# Designing a nanobody against a DUF3888 domain-containing protein

The surface this nanobody covers, on a DUF3888 domain-containing protein from Bacillales, brings together part of a helix, a short strand and neighbouring loops. It mixes charged and hydrophobic side chains.

Target sequence: MGQEILEATKTYYGESRLFDSERVIDIVRDEFDDKYDITVQIVTFEGPRMPPYGFDTITLRVPGFEVIKYEHKDVSDITKLPLEAN

Starting nanobody: QVQLQESGGGLVQAGDSLRLSCAASGRTSSIYFVGWFRQAPGKEREFVAGINWSSGRPHYADFVKGRFTISRDNVKNTVYLQMNSLKPEDTAVYYCAAVDESSGSYYARSWDYWGQGTQVTVSS

Predicted complex (target, then binder):
């Protein structure tokens, strides 16, 4: 899933971003038996743990890892991000 | 691989300026971000400034904002740190570091390459 998250972030930002602290926050059966929508939260960085920070929420449809939704939030204060604490 | 070569360090007096250079060589096409760190004796290494390799967007630690300027020369594959109004507390070994996006790591916790360091000494 890391590679699929990387591709989603590159598409959203138009350039490379580092990320970590990925968490699955929701899993919803979208259709009959074979597909799920997985919602993942991540923290993004331009350099290693460096601003600007993103708190991004991505919904991926599996199997296939189609990006259904990408939500981005700018965060200016790293102490308000769910790093290490999780 | 990538090699980083710092230069421009030296002994100066408080209030003086210095310009540090970090020349990158080797497989530099996938370098994504370059930063400067410093380490004074008995202290932990700390971030000073960084620059996005492609956009040129600079980043500064709070303690150096307004005195230092980071820049990049795309022709020379070199990153500069212009340090003005130097203070004795700026005395440290200054290190250049870089992030390589082609390493297969997208995790936000590591710098892939480091230079050897250049000493900056500011006397009062």
């Amino acid at each position: 899933m890391g590679q699929e998250i990387l591709e989603a972030t590159k598409t959203y930002y138009g350039e490379s971003r580092l990320f970590d602290s990925e968490r699955v926050i929701d899993i919803v059966r979208d259709e009959f038996d074979d597909k799920y929508d997985i919602t993942v939260q991540i923290v993004t960085f331009e350099g290693p743990r460096m601003p600007p920070y993103g708190f991004d929420t991505i919904t991926l449809r599996v199997p296939g890892f189609e990006v259904i939704k990408y939500e981005h939030k700018d965060v200016s204060d790293i102490t308000k991000l769910p790093l290490e604490a999780n | 691989q990538v090699q980083l070569q710092e230069s421009g360090g030296g002994l100066v007096q408080a209030g003086d300026s210095l310009r540090l250079s970090c020349a990158a060589s080797g497989r530099t096409s996938s370098i994504y971000f370059v930063g400067w760190f410093r380490q004074a004796p008995g202290k932990e290494r700390e971030f000073v400034a960084g620059i996005n390799w492609s956009s040129g967007r600079p980043h500064y630690a709070d303690f150096v904002k307004g005195r230092f300027t980071i820049s990049r020369d795309n022709v020379k594959n070199t990153v500069y740190l212009q340090m003005n109004s130097l203070k004795p507390e700026d005395t440290a070994v200054y290190y250049c570091a870089a992030v390589d996006e082609s390493s297969g790591s997208y995790y936000a916790r590591s710098w892939d390459y480091w230079g050897q360091g250049t000493q900056v000494t500011v006397s009062s």

On the target, the helix supplies Gly2, Gln3 and Leu6, the strand Leu18 to Asp20, and the loops Glu15 to Arg17, Glu22, Glu46 to Pro48, Met50 and Pro51. Below, target residues are always marked as such, and all others are the nanobody's. Numbering is sequential along each chain and follows no antibody scheme.

All structures and outcomes here are computed, and none has been measured. The starting design has no reliably predicted position on the target.

## Round 1: tyrosine in place of Arg57, phenylalanine in place of Val99, glycine in place of Ser110

What do these CDR2 and CDR3 changes do to the starting design?

Result: The variant ranks about the same, so the start is retained. In its model, Phe99 rests on target Leu18 and Pro48, Gly110 grazes that proline, and Tyr57 finds no lasting partner.

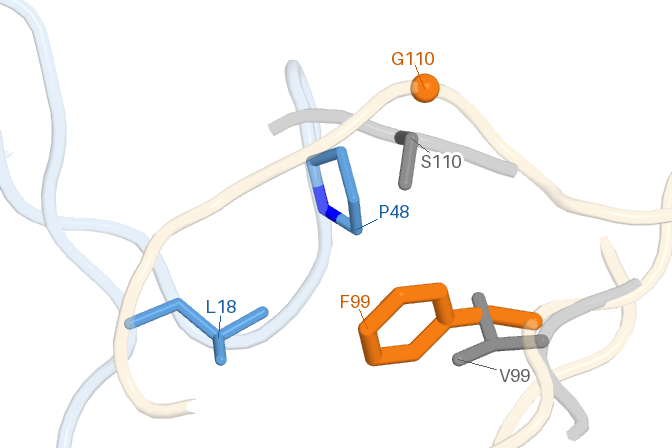
Phenylalanine in place of Val99 and glycine in place of Ser110 near target Leu18 and Pro48, with old side chains gray, new ones orange and target residues blue. The close-ups each come from a single predicted structure, whose polar contacts are dashed; the text counts only contacts that most of the models share.

## Round 2: histidine in place of Tyr32, tyrosine in place of Phe33

Does the choice of rings in CDR1 matter?

Result: The pair ranks higher and is carried forward. The nanobody now has a defined position. His32 lies against target Ser16 and Leu18 and hydrogen-bonds to the backbone of target Glu46, while Tyr33 covers target Glu46 and Gly47. This round cannot divide the credit.

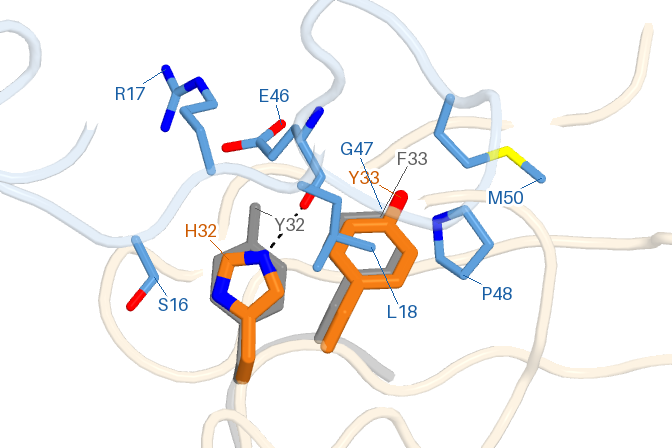
Histidine in place of Tyr32 and tyrosine in place of Phe33, near target Ser16, Leu18, Glu46 and Gly47.

## Round 3: glutamate in place of Tyr33

How does an acid fare at this CDR1 position?

Result: It is predicted to bind worse, and Tyr33 stays. The placement becomes uncertain, plausibly because a ring lying on target Glu46 and Gly47 gives way to a charge that the target glutamate repels.

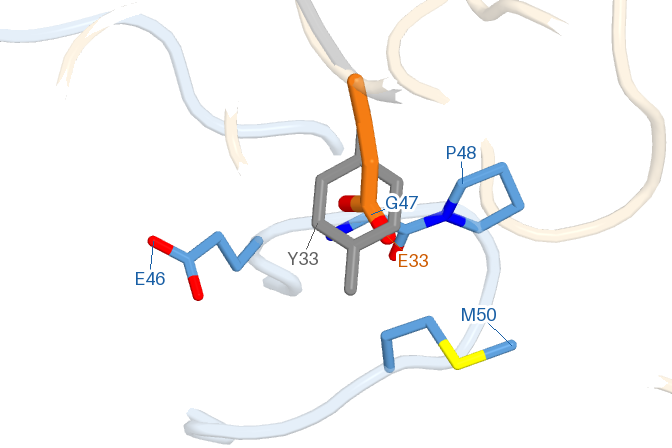
Glutamate in place of Tyr33, overlaid on the earlier pose beside target Glu46 and Gly47.

## Round 4: methionine in place of Tyr106

What happens when a CDR3 ring becomes a flexible chain?

Result: The change outperforms the best design so far in silico and is kept. Tyr106 leans on target Gly2, Leu6 and Phe19, whereas Met106 lies against target Leu6, Ser16, Arg17 and Leu18. Both make a backbone hydrogen bond with target Phe19, so the gain probably reflects a better side-chain fit between helix and strand.

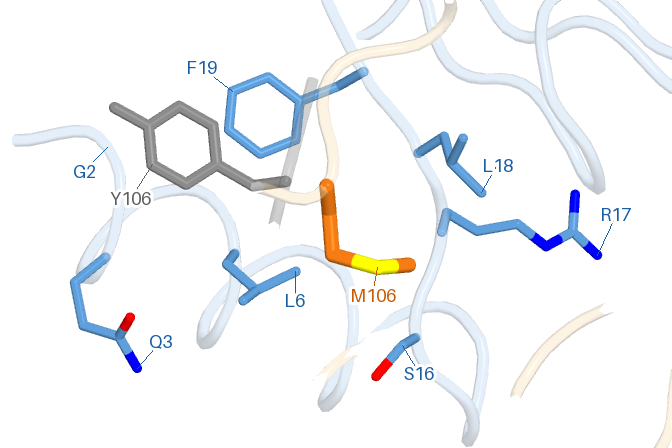
Methionine in place of Tyr106, among target Leu6 and Ser16 to Phe19.

## Round 5: lysine in place of Arg57 and Arg109, proline in place of Tyr107

What follows from conserving the charges while stiffening CDR3?

Result: The variant ranks lower and is dropped. Lys57 keeps the salt bridge to target Glu46 and adds target Glu15, Lys109 gains one to target Glu84, and Pro107 touches as lightly as the tyrosine. However, the nanobody shifts: His32 loses its hydrogen bond, and Tyr33 leaves target Glu46 and Gly47. These losses may outweigh the new contacts.

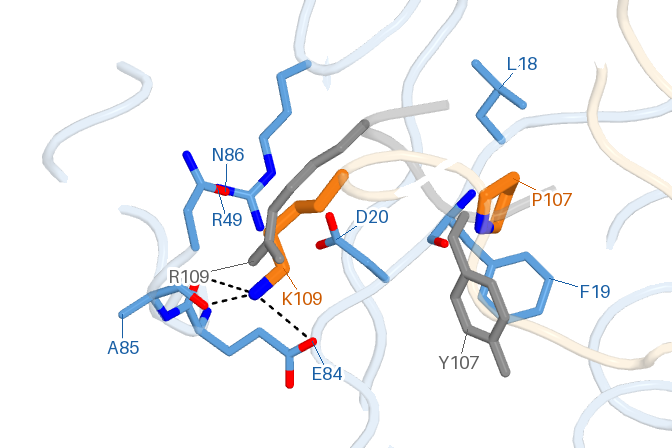
Lysine in place of Arg109 and proline in place of Tyr107, near target Phe19, Arg49 and Glu84.

## Round 6: leucine in place of Ala108

How does a larger hydrophobic residue do here in CDR3?

Result: Leucine underperforms in silico, so alanine remains. Ala108 nestles against target Phe19, Asp20, Phe45 and Arg49, with backbone hydrogen bonds to target Phe19 and Arg49. Leu108 holds no steady contact, suggesting that its branched side chain does not fit there.

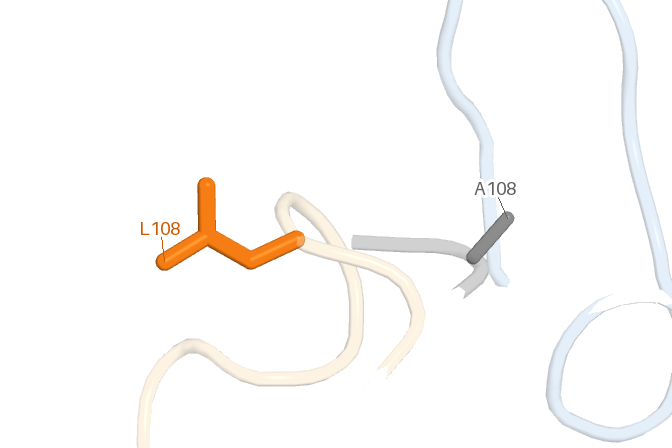
Leucine in place of Ala108, with the old nanobody overlaid on the new pose.

## Round 7: histidine in place of Tyr33, proline in place of Arg57, serine in place of Ala108

What comes of changing every CDR at once?

Result: This design ranks far lower and is discarded. No reliable placement remains. Proline cannot reproduce the salt bridge from Arg57 to target Glu46, but the packing of Tyr33 and Ala108 is also at stake, so the cause is unresolved.

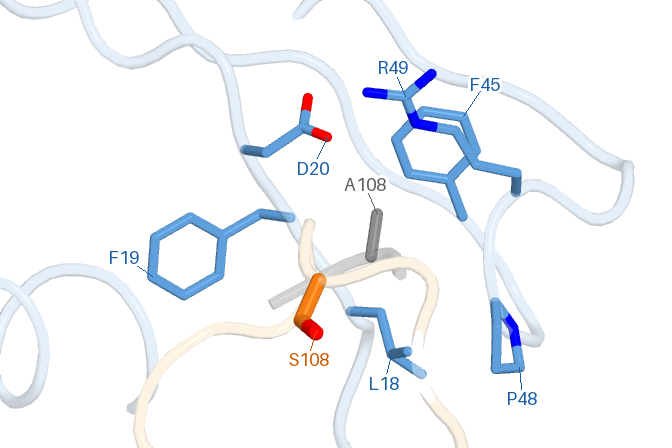
Serine in place of Ala108, overlaid on the earlier pose near target Phe19, Asp20, Phe45 and Arg49.

## Round 8: phenylalanine in place of Tyr33

Does this CDR1 hydroxyl make a difference?

Result: Without it the design is predicted to bind worse, and tyrosine stays. Phe33 still covers target Glu46, Gly47 and Met50 and adds target Pro48, while His59 moves from target Pro51 to target Glu46. These contacts do not readily explain the drop.

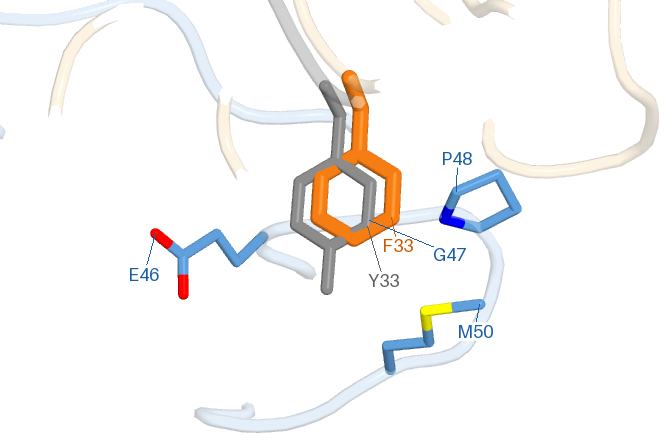
Phenylalanine in place of Tyr33, beside target Glu46, Gly47, Pro48 and Met50.

## Round 9: glutamate in place of Asn52, proline in place of Ser54, serine in place of Tyr107

How does a remodelled CDR2 fare alongside a smaller CDR3 residue?

Result: It ranks far lower and is set aside, with no dependable pose. Asn52 hydrogen-bonds to target Glu15 and Glu46, and Ser54 to target Glu15, while Tyr107 only brushes the surface. Adding an acid and removing a hydroxyl beside those glutamates is a plausible cause.

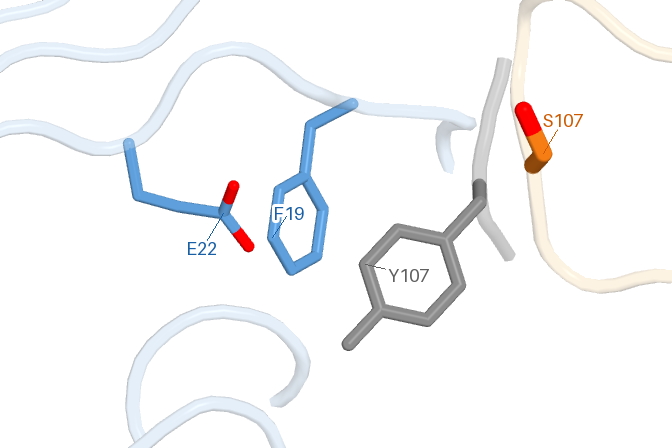
Serine in place of Tyr107, near target Phe19 and Glu22.

## Round 10: phenylalanine in place of Arg57, proline in place of Ala108, glutamine in place of Arg109

What if both arginines become neutral and CDR3 gains a proline?

Result: Predicted binding is far worse, and the changes are dropped. The pose is unresolved. Glutamine removes a like charge near target Arg49, but phenylalanine cannot form a salt bridge with target Glu46, and proline lacks the amide hydrogen that Ala108 may use in backbone pairing.

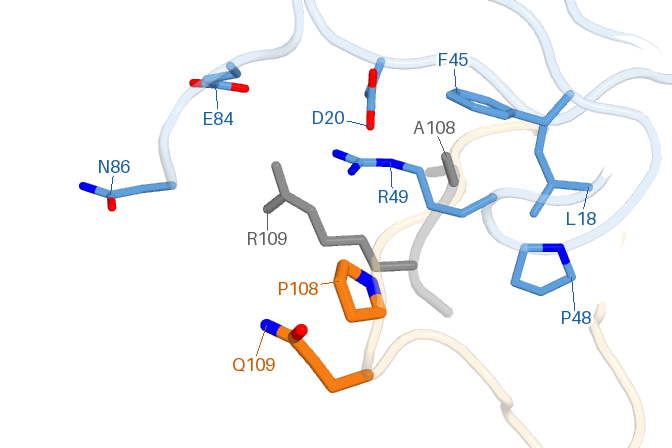
Proline in place of Ala108 and glutamine in place of Arg109, overlaid on the earlier pose near target Asp20, Pro48 and Arg49.

## Round 11: tryptophan in place of Arg57

How does a large ring compare with arginine in CDR2?

Result: Tryptophan ranks far lower, so Arg57 remains. This change alone leaves the placement uncertain. Although Arg57 sits near the like charge of target Arg17, its salt bridge to target Glu46 appears to matter more, and the ring's bulk may add to the cost.

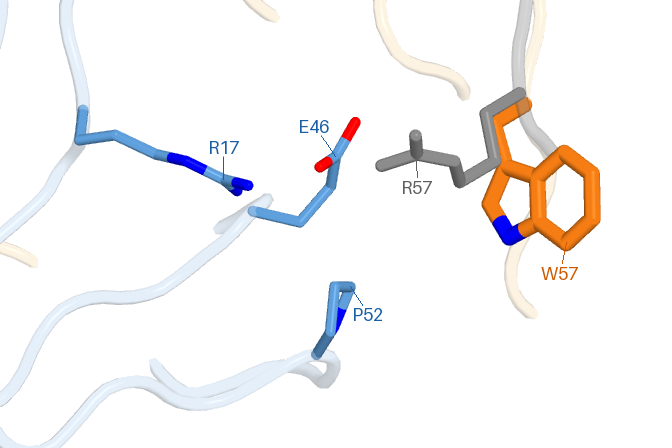
Tryptophan in place of Arg57, near target Arg17, Glu46 and Pro52.

## Round 12: lysine in place of Tyr33, isoleucine in place of Met106, tryptophan in place of Tyr107

What does a positive charge in CDR1 do alongside reshaped CDR3 side chains?

Result: The variant underperforms by a wide margin in silico and is rejected. It has no settled position. Losing Tyr33 from target Glu46, Gly47 and Met50, or Met106 from beside the target helix, could be responsible, as could enlarging the lightly engaged Tyr107.

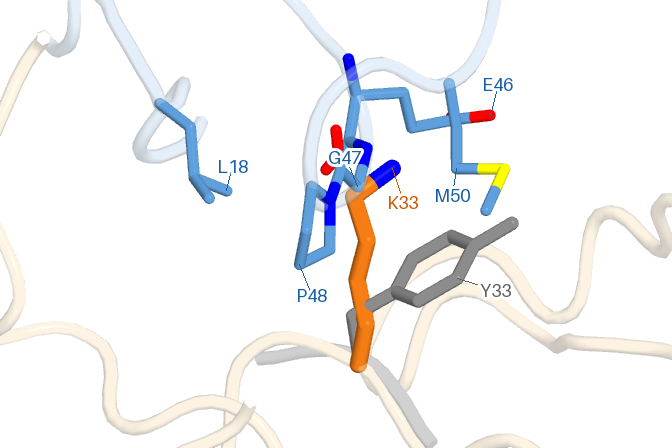
Lysine in place of Tyr33, overlaid on the earlier pose near target Glu46, Gly47 and Met50.

## Round 13: arginine in place of Tyr33, alanine in place of Ser54

How does arginine in CDR1 combine with a trimmed CDR2 residue?

Result: The pair ranks far lower and is not kept. The model no longer places it reliably. The Tyr33 ring is gone, as is the Ser54 hydroxyl that bonds to target Glu15, and either loss might account for this.

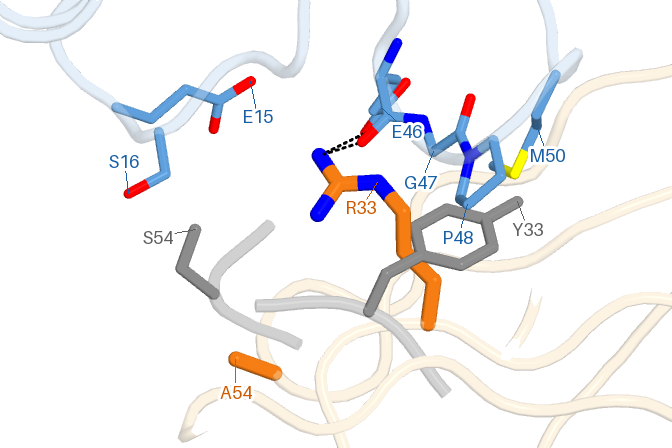
Arginine in place of Tyr33 and alanine in place of Ser54, near target Glu15, Glu46 and Met50.

## Round 14: isoleucine in place of Tyr107, arginine in place of Ala108, proline in place of Arg109

What happens when this stretch of CDR3 is rewritten?

Result: It is predicted to bind better and becomes the best design so far. Where tyrosine only skims the surface, Ile107 sits against target Gly2, Leu6 and Phe19. Arg108 keeps the backbone bond to target Phe19, loses that to target Arg49, and forms salt bridges with target Glu22 and Glu84. Pro109 removes a like charge near target Arg49 and rests on target Leu18 and Pro48.

Elsewhere, target Glu15 trades its hydrogen bond with Asn52 for a salt bridge with Arg57, and Val99 leaves target Leu18. Arginine may succeed where leucine does not because it reaches acidic partners, but the gain belongs to the whole set.

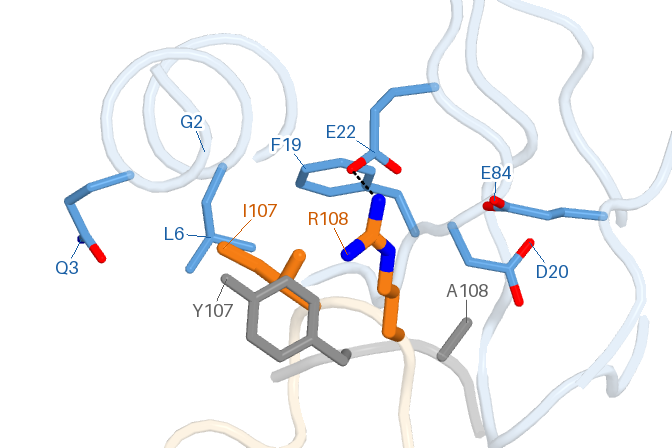
Arginine in place of Ala108 and isoleucine in place of Tyr107, near target Leu6, Phe19, Glu22 and Glu84.

## Round 15: tyrosine in place of Ser55, aspartate in place of Glu101, alanine in place of Gly104

What does a new CDR2 ring do together with modest CDR3 changes?

Result: The combination ranks higher and is carried forward. Ser55 only grazes target Glu46, whereas Tyr55 lies against target Glu15. The hydrogen bond from Glu101 to target Ser16 disappears, and neither Asp101 nor Ala104 makes steady contact, but Ser103 gains a hydrogen bond to target Gln3. Added packing or a subtly reshaped loop could explain the gain.

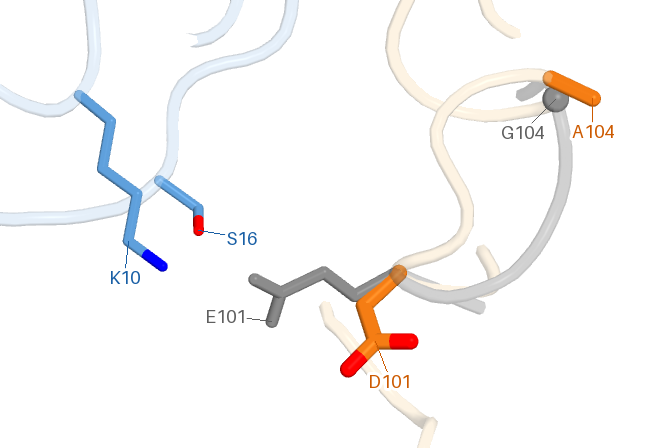
Aspartate in place of Glu101 and alanine in place of Gly104, with target Lys10 and Ser16.

## Round 16: serine in place of Met106

How does a short polar residue do at this CDR3 position?

Result: Serine is predicted to bind far worse, so methionine stays. Ser106 merely brushes target Phe19, losing the backbone bond and the packing against target Leu6 and Ser16 to Leu18. Since tyrosine and methionine both support that bond, a sizeable side chain probably holds the backbone in position.

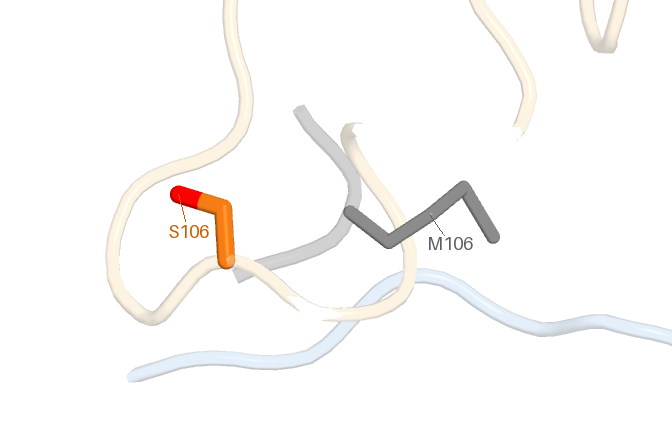
Serine in place of Met106, with the old nanobody overlaid on the new pose.

## Round 17: tyrosine in place of Asn52, aspartate in place of Arg57, phenylalanine in place of Ile107

What follows from reversing a CDR2 charge and adding rings?

Result: The design ranks far lower and is dropped, its pose uncertain. Aspartate is likely repelled by target Glu15 and Glu46, the partners of Arg57. The rings may also disturb the Asn52 bond to target Glu46 and the fit of Ile107 against the target helix.

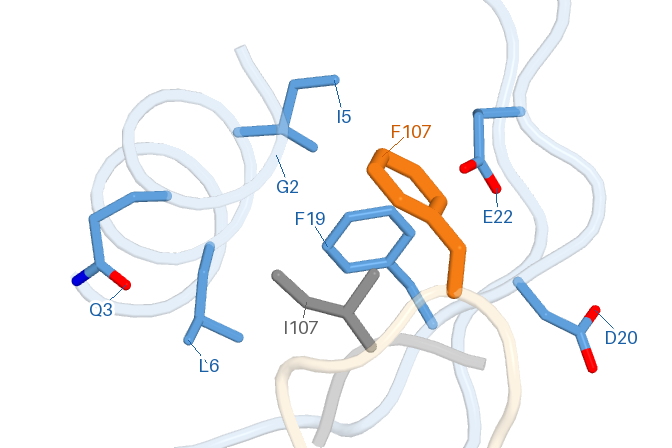
Phenylalanine in place of Ile107, overlaid on the earlier pose near target Gly2, Leu6 and Phe19.

## Round 18: tyrosine in place of Arg57

How does this change from round 1 fare alone in the present design?

Result: It underperforms heavily in silico, and Arg57 is retained. Tyrosine cannot make the salt bridges to target Glu15 and Glu46, and no clear placement survives. Round 1 probably shows no penalty because the start has no defined interface to lose.

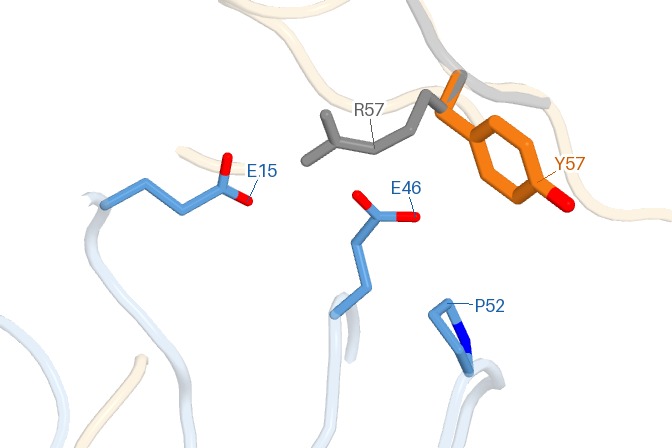
Tyrosine in place of Arg57, overlaid on the earlier pose near target Glu15 and Glu46.

## Round 19: phenylalanine in place of His32, tyrosine in place of Ile107, serine in place of Trp111

What comes of redistributing aromatic residues across CDR1 and CDR3?

Result: The variant ranks far lower and is not adopted. Its position is unresolved. Phenylalanine lacks histidine's polar atoms for bonding to the target Glu46 backbone, serine removes the ring resting on target Pro48, and position 107 reverts to a residue that previously made little contact. Any of these may contribute.

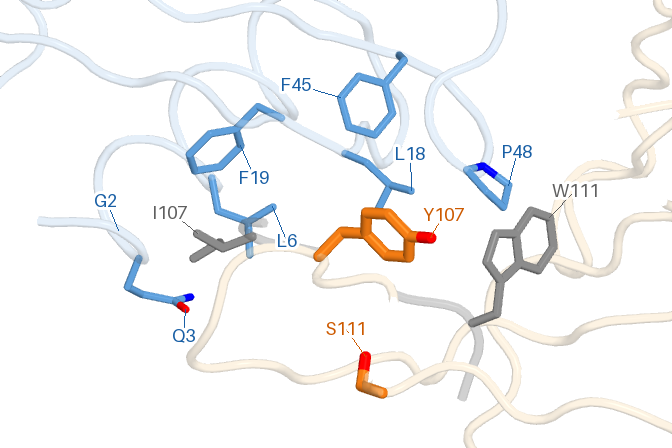
Tyrosine in place of Ile107 and serine in place of Trp111, near target Leu6, Phe19 and Pro48.

## The final design

The best design overall comes from round 15 and also carries the changes of rounds 2, 4 and 14. It ranks far higher than the start, with a confidently predicted interface.

Final nanobody: QVQLQESGGGLVQAGDSLRLSCAASGRTSSIHYVGWFRQAPGKEREFVAGINWSYGRPHYADFVKGRFTISRDNVKNTVYLQMNSLKPEDTAVYYCAAVDDSSASMIRPSWDYWGQGTQVTVSS

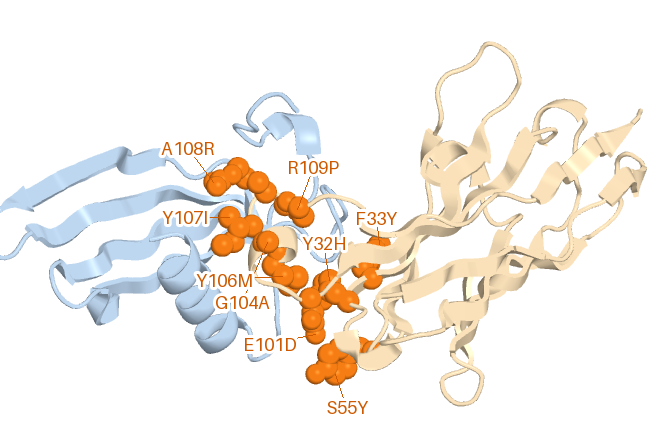
The whole final complex, with the target pale blue, the nanobody pale orange and side chains that differ from the start as orange spheres.

## What this target wants from a binder

The predictions favor a positive charge and hydrogen-bond donors facing target Glu15 and Glu46, supplied by Arg57, Asn52 and His32. They favor tyrosine at position 33, over target Gly47 and Met50, and a long, flexible hydrophobic residue at 106, between target Leu6 and Leu18. Single changes support Tyr33, Arg57 and Met106 most directly.

The rest is inferred from grouped changes and modelled contacts. The backbones of Met106 and Arg108 pair with target Phe19, Ile107 meets the helix, and the Arg108 side chain reaches target Glu22. Val99, Pro109 and Trp111 offer nonpolar surface to target Pro48, while Tyr55 covers target Glu15.

The predictions disfavor charged residues at 33, aromatic or acidic replacements for Arg57, a small polar residue at 106 and leucine at 108. They also suggest avoiding extra salt bridges that come at the price of CDR1's contacts with target Glu46 and Gly47.